The target is large ribosomal subunit protein bL25 from Blattabacterium, a component of the bacterial ribosome.

Target sequence: MNNMKYINIYGKKRNIGKKAVRSIRFSGEVPCVLYGKNINIPFSTALESFKNLIHTTLNWVNIQIEGERTNINAIQKEIQLDPISERILHADFCKIEDNKPITLEIPVKTFGMPIGVSRGGEYYSPIRKLKVKALPSYFPEYIKLDISRLNIGEKITVKDISKKEYTILHPINTLIARVKHSRTTTTTTNSSKSSQDEKKD

The starting design was an 85-residue minibinder: MRRGWFSFWFFELTEEQLRRVYRRSKRDADKLEATGDYDVRLRVERYMSSETGEIRYDLEVMFRKKSPNAKDIPVSFGDPSEINQ

In silico complex, binder last:
């Protein structure tokens, strides 16, 4: 049995097309689609339903469509925002099943002061999210990564963060984070050696 | 080329914990920025925990060194133990 907490969304089937969508938005609702294998349900829901959803995390939802007897568990996929007003224009939801693996992008969140940066190195992290395949209940909200012990010339790759509960769909050598040598580090080291030599005078 | 940004995160804060940690982090960030050696940014994410159903907050403190001669950030800056103070 799945222990996840779902955000409840109540909706009703909607007509499609420009006029219908415009009317839905005028009434203060958000046009949505619930899709999956053998299912494609256009629906609408109140804007208030999105108050606890945020664009940077996984949003697990339980959707109740008016006139349907069963609720459908889903994951929020895409949300379209108006770039000026930030009004929600459209949202997509993908049906999930507890015993069927899905693929999602999971944020990587780092913490700690890398010791290599303290020593003059340059921090580099090219990836903010990783594609992960797992059963729905095994997804973390994000992947925590302690970078405190990362020294100059060291790196963290996908191999270093792998777990058996989920599969990271990137090559095992994919770079997550590193601290690089910098020209300042080289210059600082040489200057320090020069200062020590002067003390011998 | 470089961004050199790195982050310290406080995870899964209650609203009360967020207020305490944010106030202290902002104070320390302002001090650090006043040196001229760093850029510091704070960002809050509000979400519903999928495990508990409760509203939680993550606080990100982002740092970028502005010069190669910048002083080291104190090891205790953003210490997770302060969540419970």
């Amino acid at each position: 049995m799945n222990n996840m907490k779902y955000i409840n969304i109540y909706g009703k089937k909607r007509n499609i097309g420009k006029k219908a969508v415009r009317s839905i938005r005028f009434s203060g609702e958000v046009p949505c689609v619930l899709y999956g294998k053998n299912i494609n349900i256009p629906f609408s829901t109140a804007l208030e339903s999105f108050k606890n959803l945020i664009h940077t995390t996984l949003n697990w939802v339980n959707i109740q469509i008016e006139g349907e007897r069963t609720n459908i568990n889903a994951i929020q996929k895409e949300i379209q925002l108006d770039p000026i007003s930030e009004r929600i224009l459209h949202a997509d939801f993908c049906k999930i099943e507890d015993n069927k693996p899905i693929t999602l992008e999971i944020p990587v969140k780092t913490f700690g002061m890398p010791i290599g940066v303290s020593r003059g190195g340059e921090y580099y992290s090219p990836i903010r999210k990783l594609k992960v395949k797992a059963l729905p209940s095994y997804f973390p909200e994000y992947i925590k990564l302690d970078i405190s012990r990362l020294n100059i010339g060291e790196k963290i790759t996908v191999k270093d963060i792998s777990k058996k509960e989920y599969t990271i769909l990137h090559p095992i050598n994919t770079l997550i984070a590193r601290v690089k040598h910098s020209r300042t580090t080289t210059t600082t080291t040489n200057s320090s050696k020069s200062s020590q030599d002067e003390k011998k005078d | 080329m470089r961004r050199g940004w790195f982050s310290f995160w406080f995870f899964e804060l209650t609203e009360e914990q967020l207020r305490r940690v944010y106030r202290r982090s902002k104070r320390d960030a302002d001090k650090l920025e006043a040196t001229g050696d760093y850029d510091v940014r704070l960002r809050v994410e509000r979400y519903m925990s999928s495990e508990t159903g409760e509203i939680r907050y993550d606080l990100e403190v982002m740092f970028r060194k502005k010069s190669p001669n910048a002083k080291d950030i104190p090891v205790s800056f953003g210490d997770p133990s302060e969540i419970n103070q």

The site included a largely hydrophobic patch formed by the target's M113, P114, V117 and Y123, a mixed aromatic and charged surface around K109, F111, Y142 and K144, and a region containing K5, I7 and I54. Everything said here about structure and binding came from computed predictions, with nothing measured. Each trial made substitutions in the parent, meaning the best design up to that point.

## Trial 1: Y47A

Y47A was predicted to bind worse than the starting design, which remained the parent. The tyrosine, in the binder's second strand, had rested against the target's I54. Alanine probably could not reach that hydrophobic partner, although the variant could not be placed reliably enough to tell.

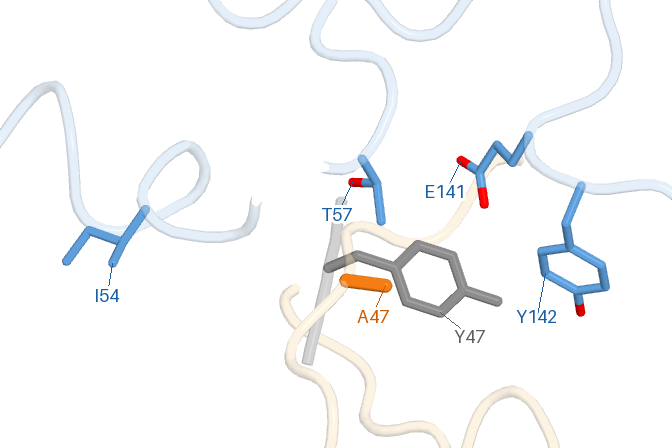
Y47A is shown with the old side chain in gray, the new one in orange, and target residues I54, T57, E141 and Y142 in blue. These views use one predicted model apiece and draw its polar contacts as dashes; some don't hold up in repeat predictions, and the text doesn't count them.

## Trial 2: F6L, D72N, I73N

Together, F6L, D72N and I73N left predicted binding about the same and were not kept. In the parent, first-strand F6 lay on the hydrophobic patch, while loop residues D72 and I73 met the target's S118 and M113, respectively. The variant's placement was uncertain, so contacts could not explain the lack of change.

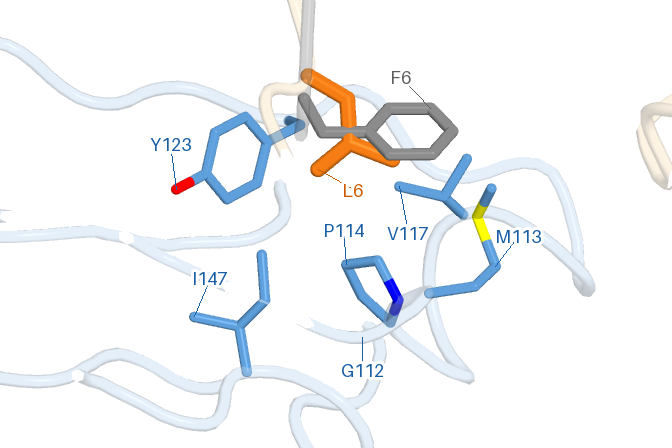
F6L is shown beside the target's M113, P114, V117 and Y123.

## Trial 3: F11L

With F11L alone, the design was predicted to bind far better and became the parent. At this loop position, leucine touched the same target residues as phenylalanine had: K109, F111, Y142 and K144. Elsewhere, the binder's Y47 and D58 gained hydrogen bonds to Y142. The smaller, more flexible side chain may have preserved hydrophobic contact while letting the surrounding interface settle closer.

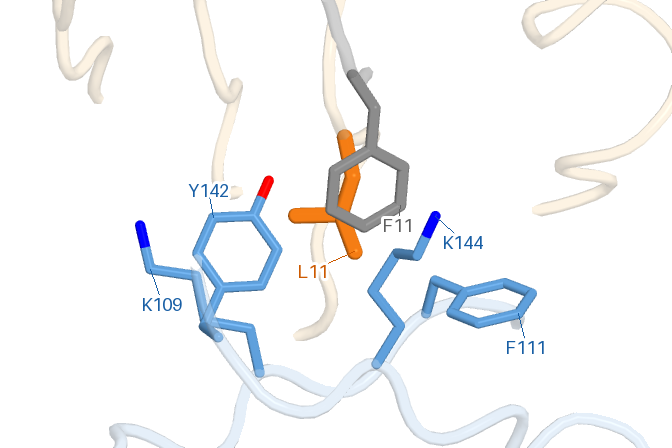
F11L is shown among the target's K109, F111, Y142 and K144.

## Trial 4: D72S

The D72S variant was predicted to bind worse and was set aside. The loop aspartate had leaned on the target's S118 and R119. Serine formed hydrogen bonds to the backbone of S118 and G120 but no longer touched R119. Those bonds may have brought little net benefit, since polar groups must give up water to pair with each other.

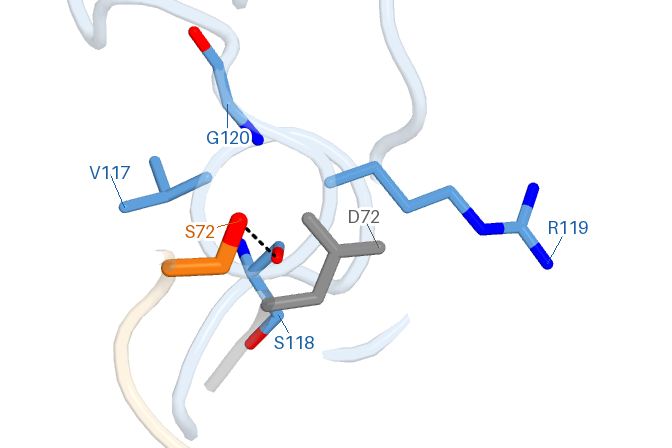
D72S is shown next to the target's S118, R119 and G120.

## Trial 5: E51R, D72P

E51R with D72P was predicted to bind better, and both were carried forward. Binder position 51 only grazed the target's N3, K5 and E141, before and after. P72 retained contact with the target's S118 and R119 and added G120, while the backbones of binder residues P68 and V75 gained hydrogen bonds to T184 and S118, respectively. Proline may have steadied the loop, but neither substitution was tested alone.

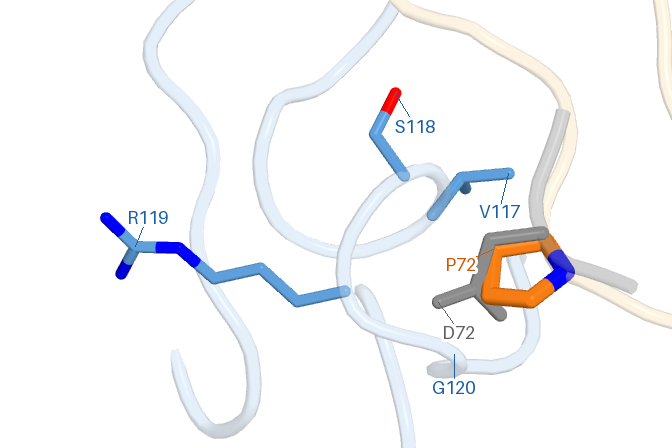
D72P is shown near the target's S118, R119 and G120, with the old binder laid onto the new pose.

## Trial 6: D58Y, V75E

Predicted binding was far worse with D58Y and V75E, so the parent stood. In the third strand, D58 had made a salt bridge to the target's K109 and a hydrogen bond to Y142. Tyrosine touched both but made neither bond. In the loop, E75 still met the target's S118, without the backbone hydrogen bond V75 had supplied. Removing a charge partner from K109 was plausibly costly, though either substitution could have contributed.

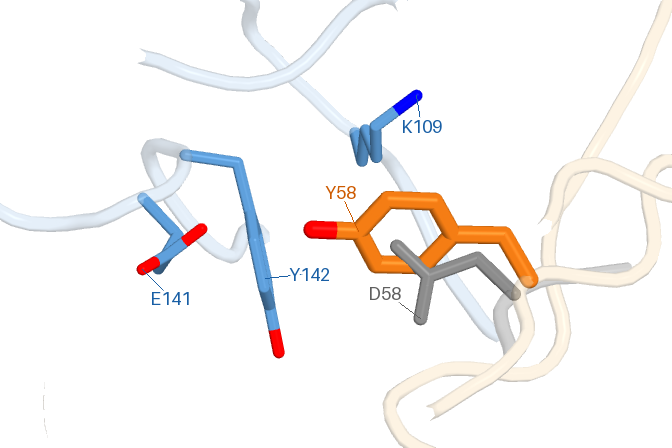
D58Y is shown with the target's K109, E141 and Y142.

## Trial 7: L11V, D58Y, P68Y

The combination of L11V, D58Y and P68Y was predicted to bind far worse and was dropped. Of leucine's target partners, the shorter valine reached only Y142. Y58 again lacked the salt bridge to K109, and Y68 merely brushed the target's R183, where proline's backbone had bonded to T184. A new salt bridge from binder E60 to target R128 apparently did not compensate.

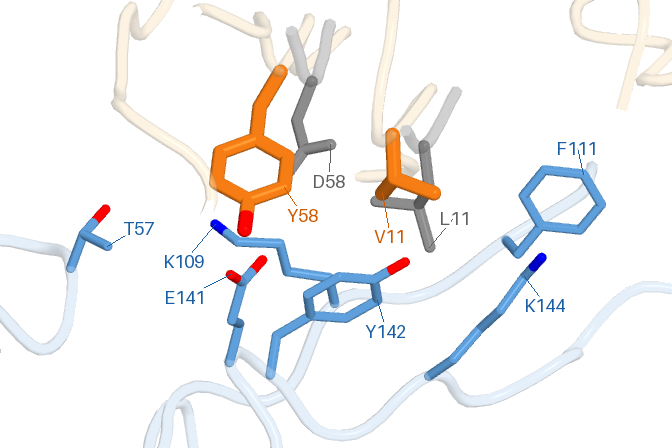
L11V and D58Y are shown with the target's K109, F111, Y142 and K144.

## Trial 8: M1W, F8N, P68Q

M1W, F8N and P68Q gave a design predicted to bind better, which became the parent. W1 kept methionine's contact with the target's R128 and added a backbone hydrogen bond with S125. In the first strand, F8 had lain against the target's G112 and M113; asparagine stayed on M113 and hydrogen-bonded to the G112 backbone. Q68 bonded to the target's S182, replacing proline's link to T184.

The added polar contacts may have outweighed the losses, which included binder L11's contact with F111 and binder E12's salt bridge to K144. No single substitution could be credited.

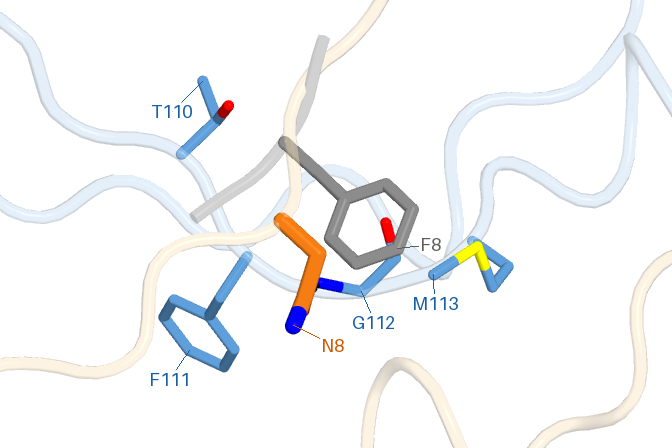
F8N is shown alongside the target's T110, F111, G112 and M113.

## Trial 9: Y47S, S50D

With Y47S and S50D, the binder was predicted to bind far worse, and neither was retained. S47 lost tyrosine's contact with the target's I54. Loop residue S50 had hydrogen-bonded to the target's K5 backbone and to E141, whereas aspartate scarcely reached K5. Repulsion from the acidic E141 was a plausible cause, as was shrinking position 47, which had also been unfavorable in trial 1.

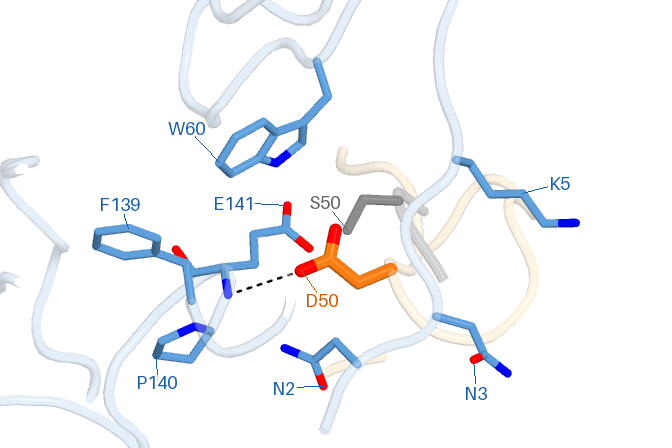
S50D is shown near the target's N3, K5 and E141.

## Trial 10: L11I, G53Q, K65L

L11I, G53Q and K65L made predicted binding far worse, leaving the parent in place. Isoleucine, which branches closer to the backbone than leucine, touched the target's F111 and Y142 but lost K109 and K144. In the third strand, K65 had hydrogen-bonded to the target backbone at V117, G120 and G121; leucine offered only nonpolar contact with M113 and V117. Q53 bonded to the target backbone at K5 and Y6, where glycine had made little contact, but that gain seemed insufficient.

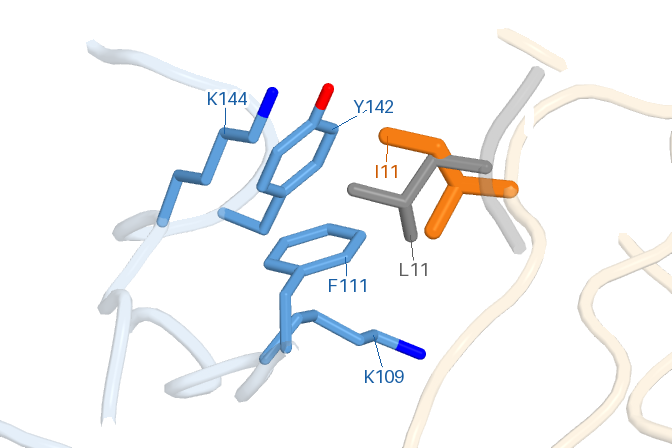
L11I is shown among the target's K109, F111, Y142 and K144.

## Trial 11: F6L, R51E, Q68P

A variant carrying F6L, R51E and Q68P was predicted to bind worse and was not adopted. L6 stayed on the target's M113, P114 and Y123 but lost phenylalanine's reach to V117 and I147. P68 gave up the hydrogen bond to the target's S182, while E51 gained one to N2. Reduced coverage of the patch may have mattered, although F6L had been part of a neutral combination in trial 2.

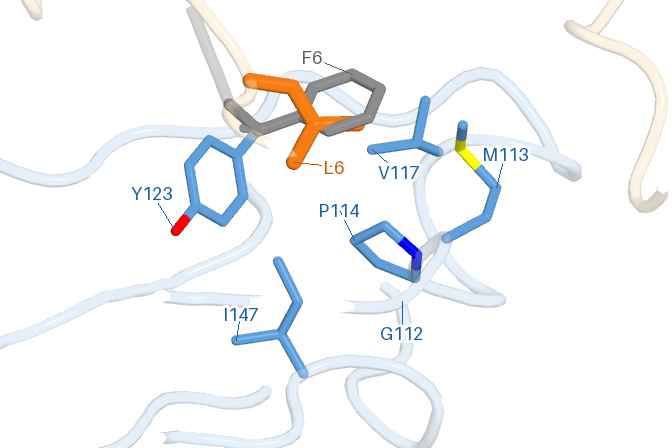
F6L is shown against the target's M113, P114, V117, Y123 and I147.

## Trial 12: R3E, F63Y, R64Q

After R3E, F63Y and R64Q, the design was predicted to bind about as well as the parent, which was retained. Reversing the charge at loop position 3 replaced a salt bridge to the target's E122 with a close pair of acids. In the third strand, Y63 lost phenylalanine's contact with the target's M113, and position 64 had no consistent partner either way. The contacts did not explain why these losses were tolerated.

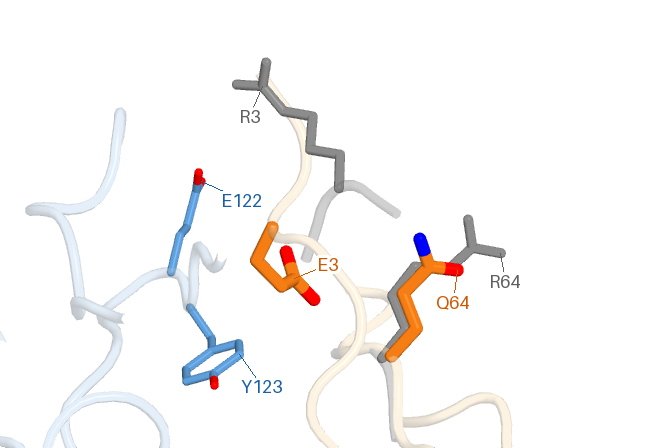
R3E and R64Q are shown with the target's E122 and Y123, with the old binder laid onto the new pose.

## Trial 13: F6M, M48I, N69L

F6M, M48I and N69L were together predicted to bind far worse and were discarded. M6 no longer touched the target's P114 or I147. In the second strand, I48 kept methionine's contact with the target's I7 and added N52, while loop position 69 had no lasting contact in either form. A flexible methionine may have covered the patch less well than a flat ring, though its effect was not isolated.

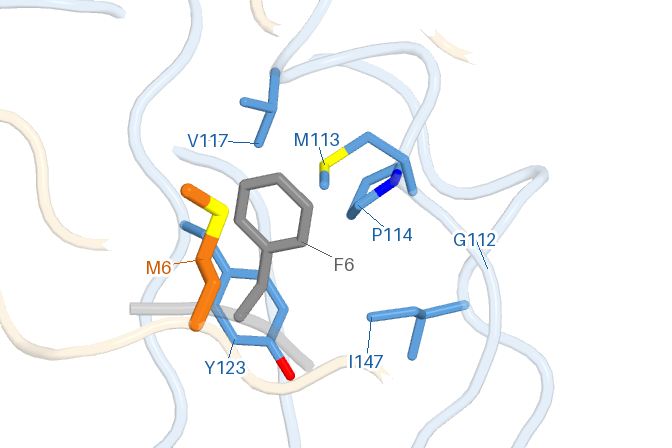
F6M is shown beside the target's M113, P114, V117, Y123 and I147.

## Trial 14: F6A, S7P, W9F

Changing the first strand with F6A, S7P and W9F gave far worse predicted binding, and the parent stayed. A6 touched only V117 of the target's patch. The binder's S7 and W9 had both made backbone hydrogen bonds to the target's T110; these disappeared as the binder shifted and F9 paired with G112. Proline lacks a backbone NH and fits strands poorly, so it may have disturbed the pairing while alanine weakened the packing.

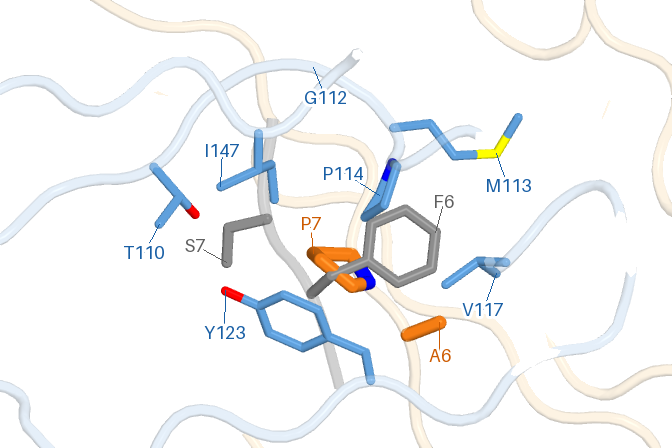
F6A and S7P are shown with the target's T110, M113, P114, V117 and Y123.

## Trial 15: R3W, W9D, L11A

The design with R3W, W9D and L11A was predicted to bind far worse and was rejected. No reliable arrangement of the complex emerged. In the parent, R3 had paired with the target's E122, W9 had covered K109 and T110, and L11 had met K109, Y142 and K144. Stripping away the hydrophobic side chains around K109 probably contributed.

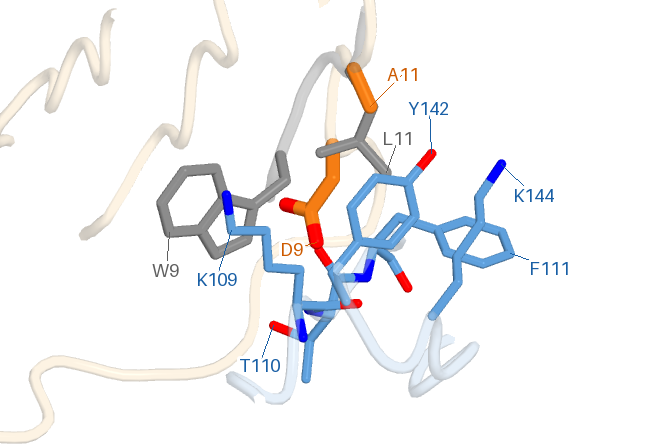
W9D and L11A are shown near the target's K109, T110, Y142 and K144, with the variant laid onto the parent's pose.

## Trial 16: R3E, R64A

Pairing R3E with R64A yielded a design predicted to bind worse, so neither was kept. E3 again sat near the target's E122 in place of a salt bridge. Position 64 still had no stable partner, but binder Q68 lost its hydrogen bond to the target's S182. Since R3E had been tolerated in trial 12, charge reversal alone was not a clear explanation.

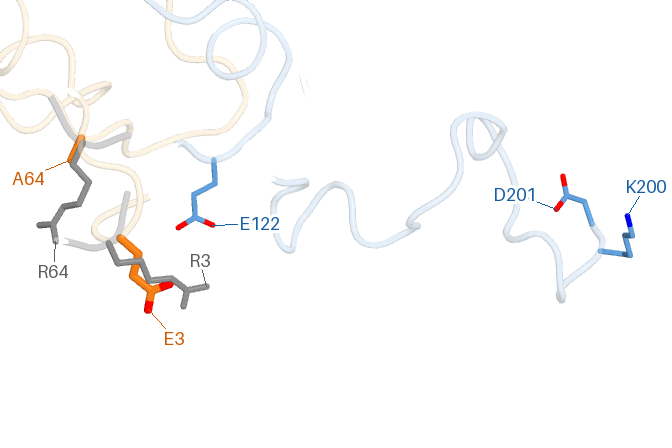
R3E and R64A are shown with the target's E122, K200 and D201.

## Trial 17: G4K, L11E, R51T

G4K, L11E and R51T produced a variant predicted to bind far worse, and the parent was unchanged. Loop residue G4 had paired its backbone with the target's Y123, while R51 had made only glancing contact. Glutamate at 11 might seem suited to the target's K109 and K144, but leucine had probably been using their hydrocarbon stems and the Y142 ring. That reading remained tentative because the variant could not be positioned with confidence.

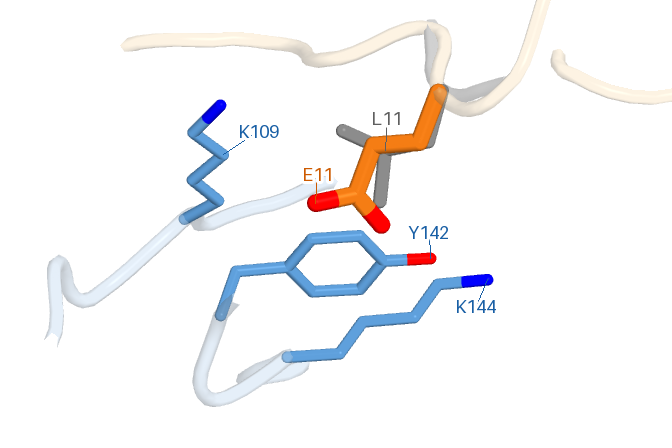
L11E is shown by the target's K109, Y142 and K144, with the variant laid onto the parent's pose.

## The design and its interface

The best design came from trial 8 and was predicted to bind far better than the start, with a confidently modelled interface. It carried M1W, F8N, F11L, E51R, P68Q and D72P.

Final sequence: WRRGWFSNWFLELTEEQLRRVYRRSKRDADKLEATGDYDVRLRVERYMSSRTGEIRYDLEVMFRKKSQNAKPIPVSFGDPSEINQ

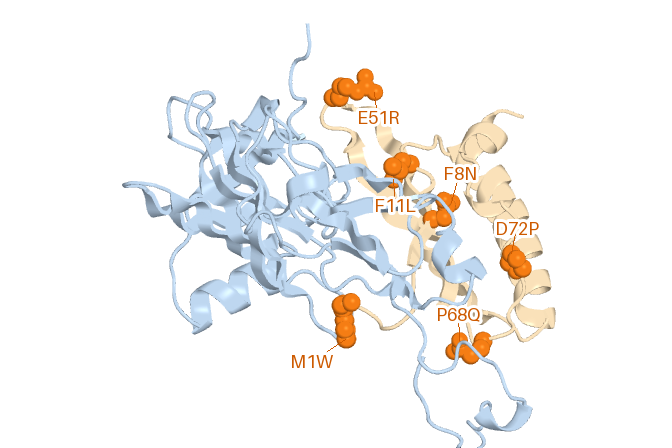
The whole complex is shown with the target in pale blue, the binder in pale orange, and side chains that differ from the start as orange spheres.

The predictions favored well-fitted hydrophobic side chains supported by backbone hydrogen bonds. The clearest preference was for leucine at binder position 11, against the target's K109, Y142 and K144. Phenylalanine was far worse there, as was every combination containing valine, isoleucine, alanine or glutamate. A single substitution also supported a large side chain, tyrosine, at 47 against the target's I54.

Evidence from combined substitutions was less specific. It favored aromatic residues at binder positions 6, on the M113 patch, and 9, over K109, with an acid at 58 to pair with that lysine. It also favored a small hydrogen-bonding residue at 50 beside the target's E141, and lysine at 65 to reach the backbone around G120. The binder's W1, N8 and Q68 were supported only as a group, as were R51 and P72.

The predictions argued against shrinking the hydrophobic anchors, putting proline in the first strand, or trading existing packing for new hydrogen bonds on the assumption that they would make up the difference.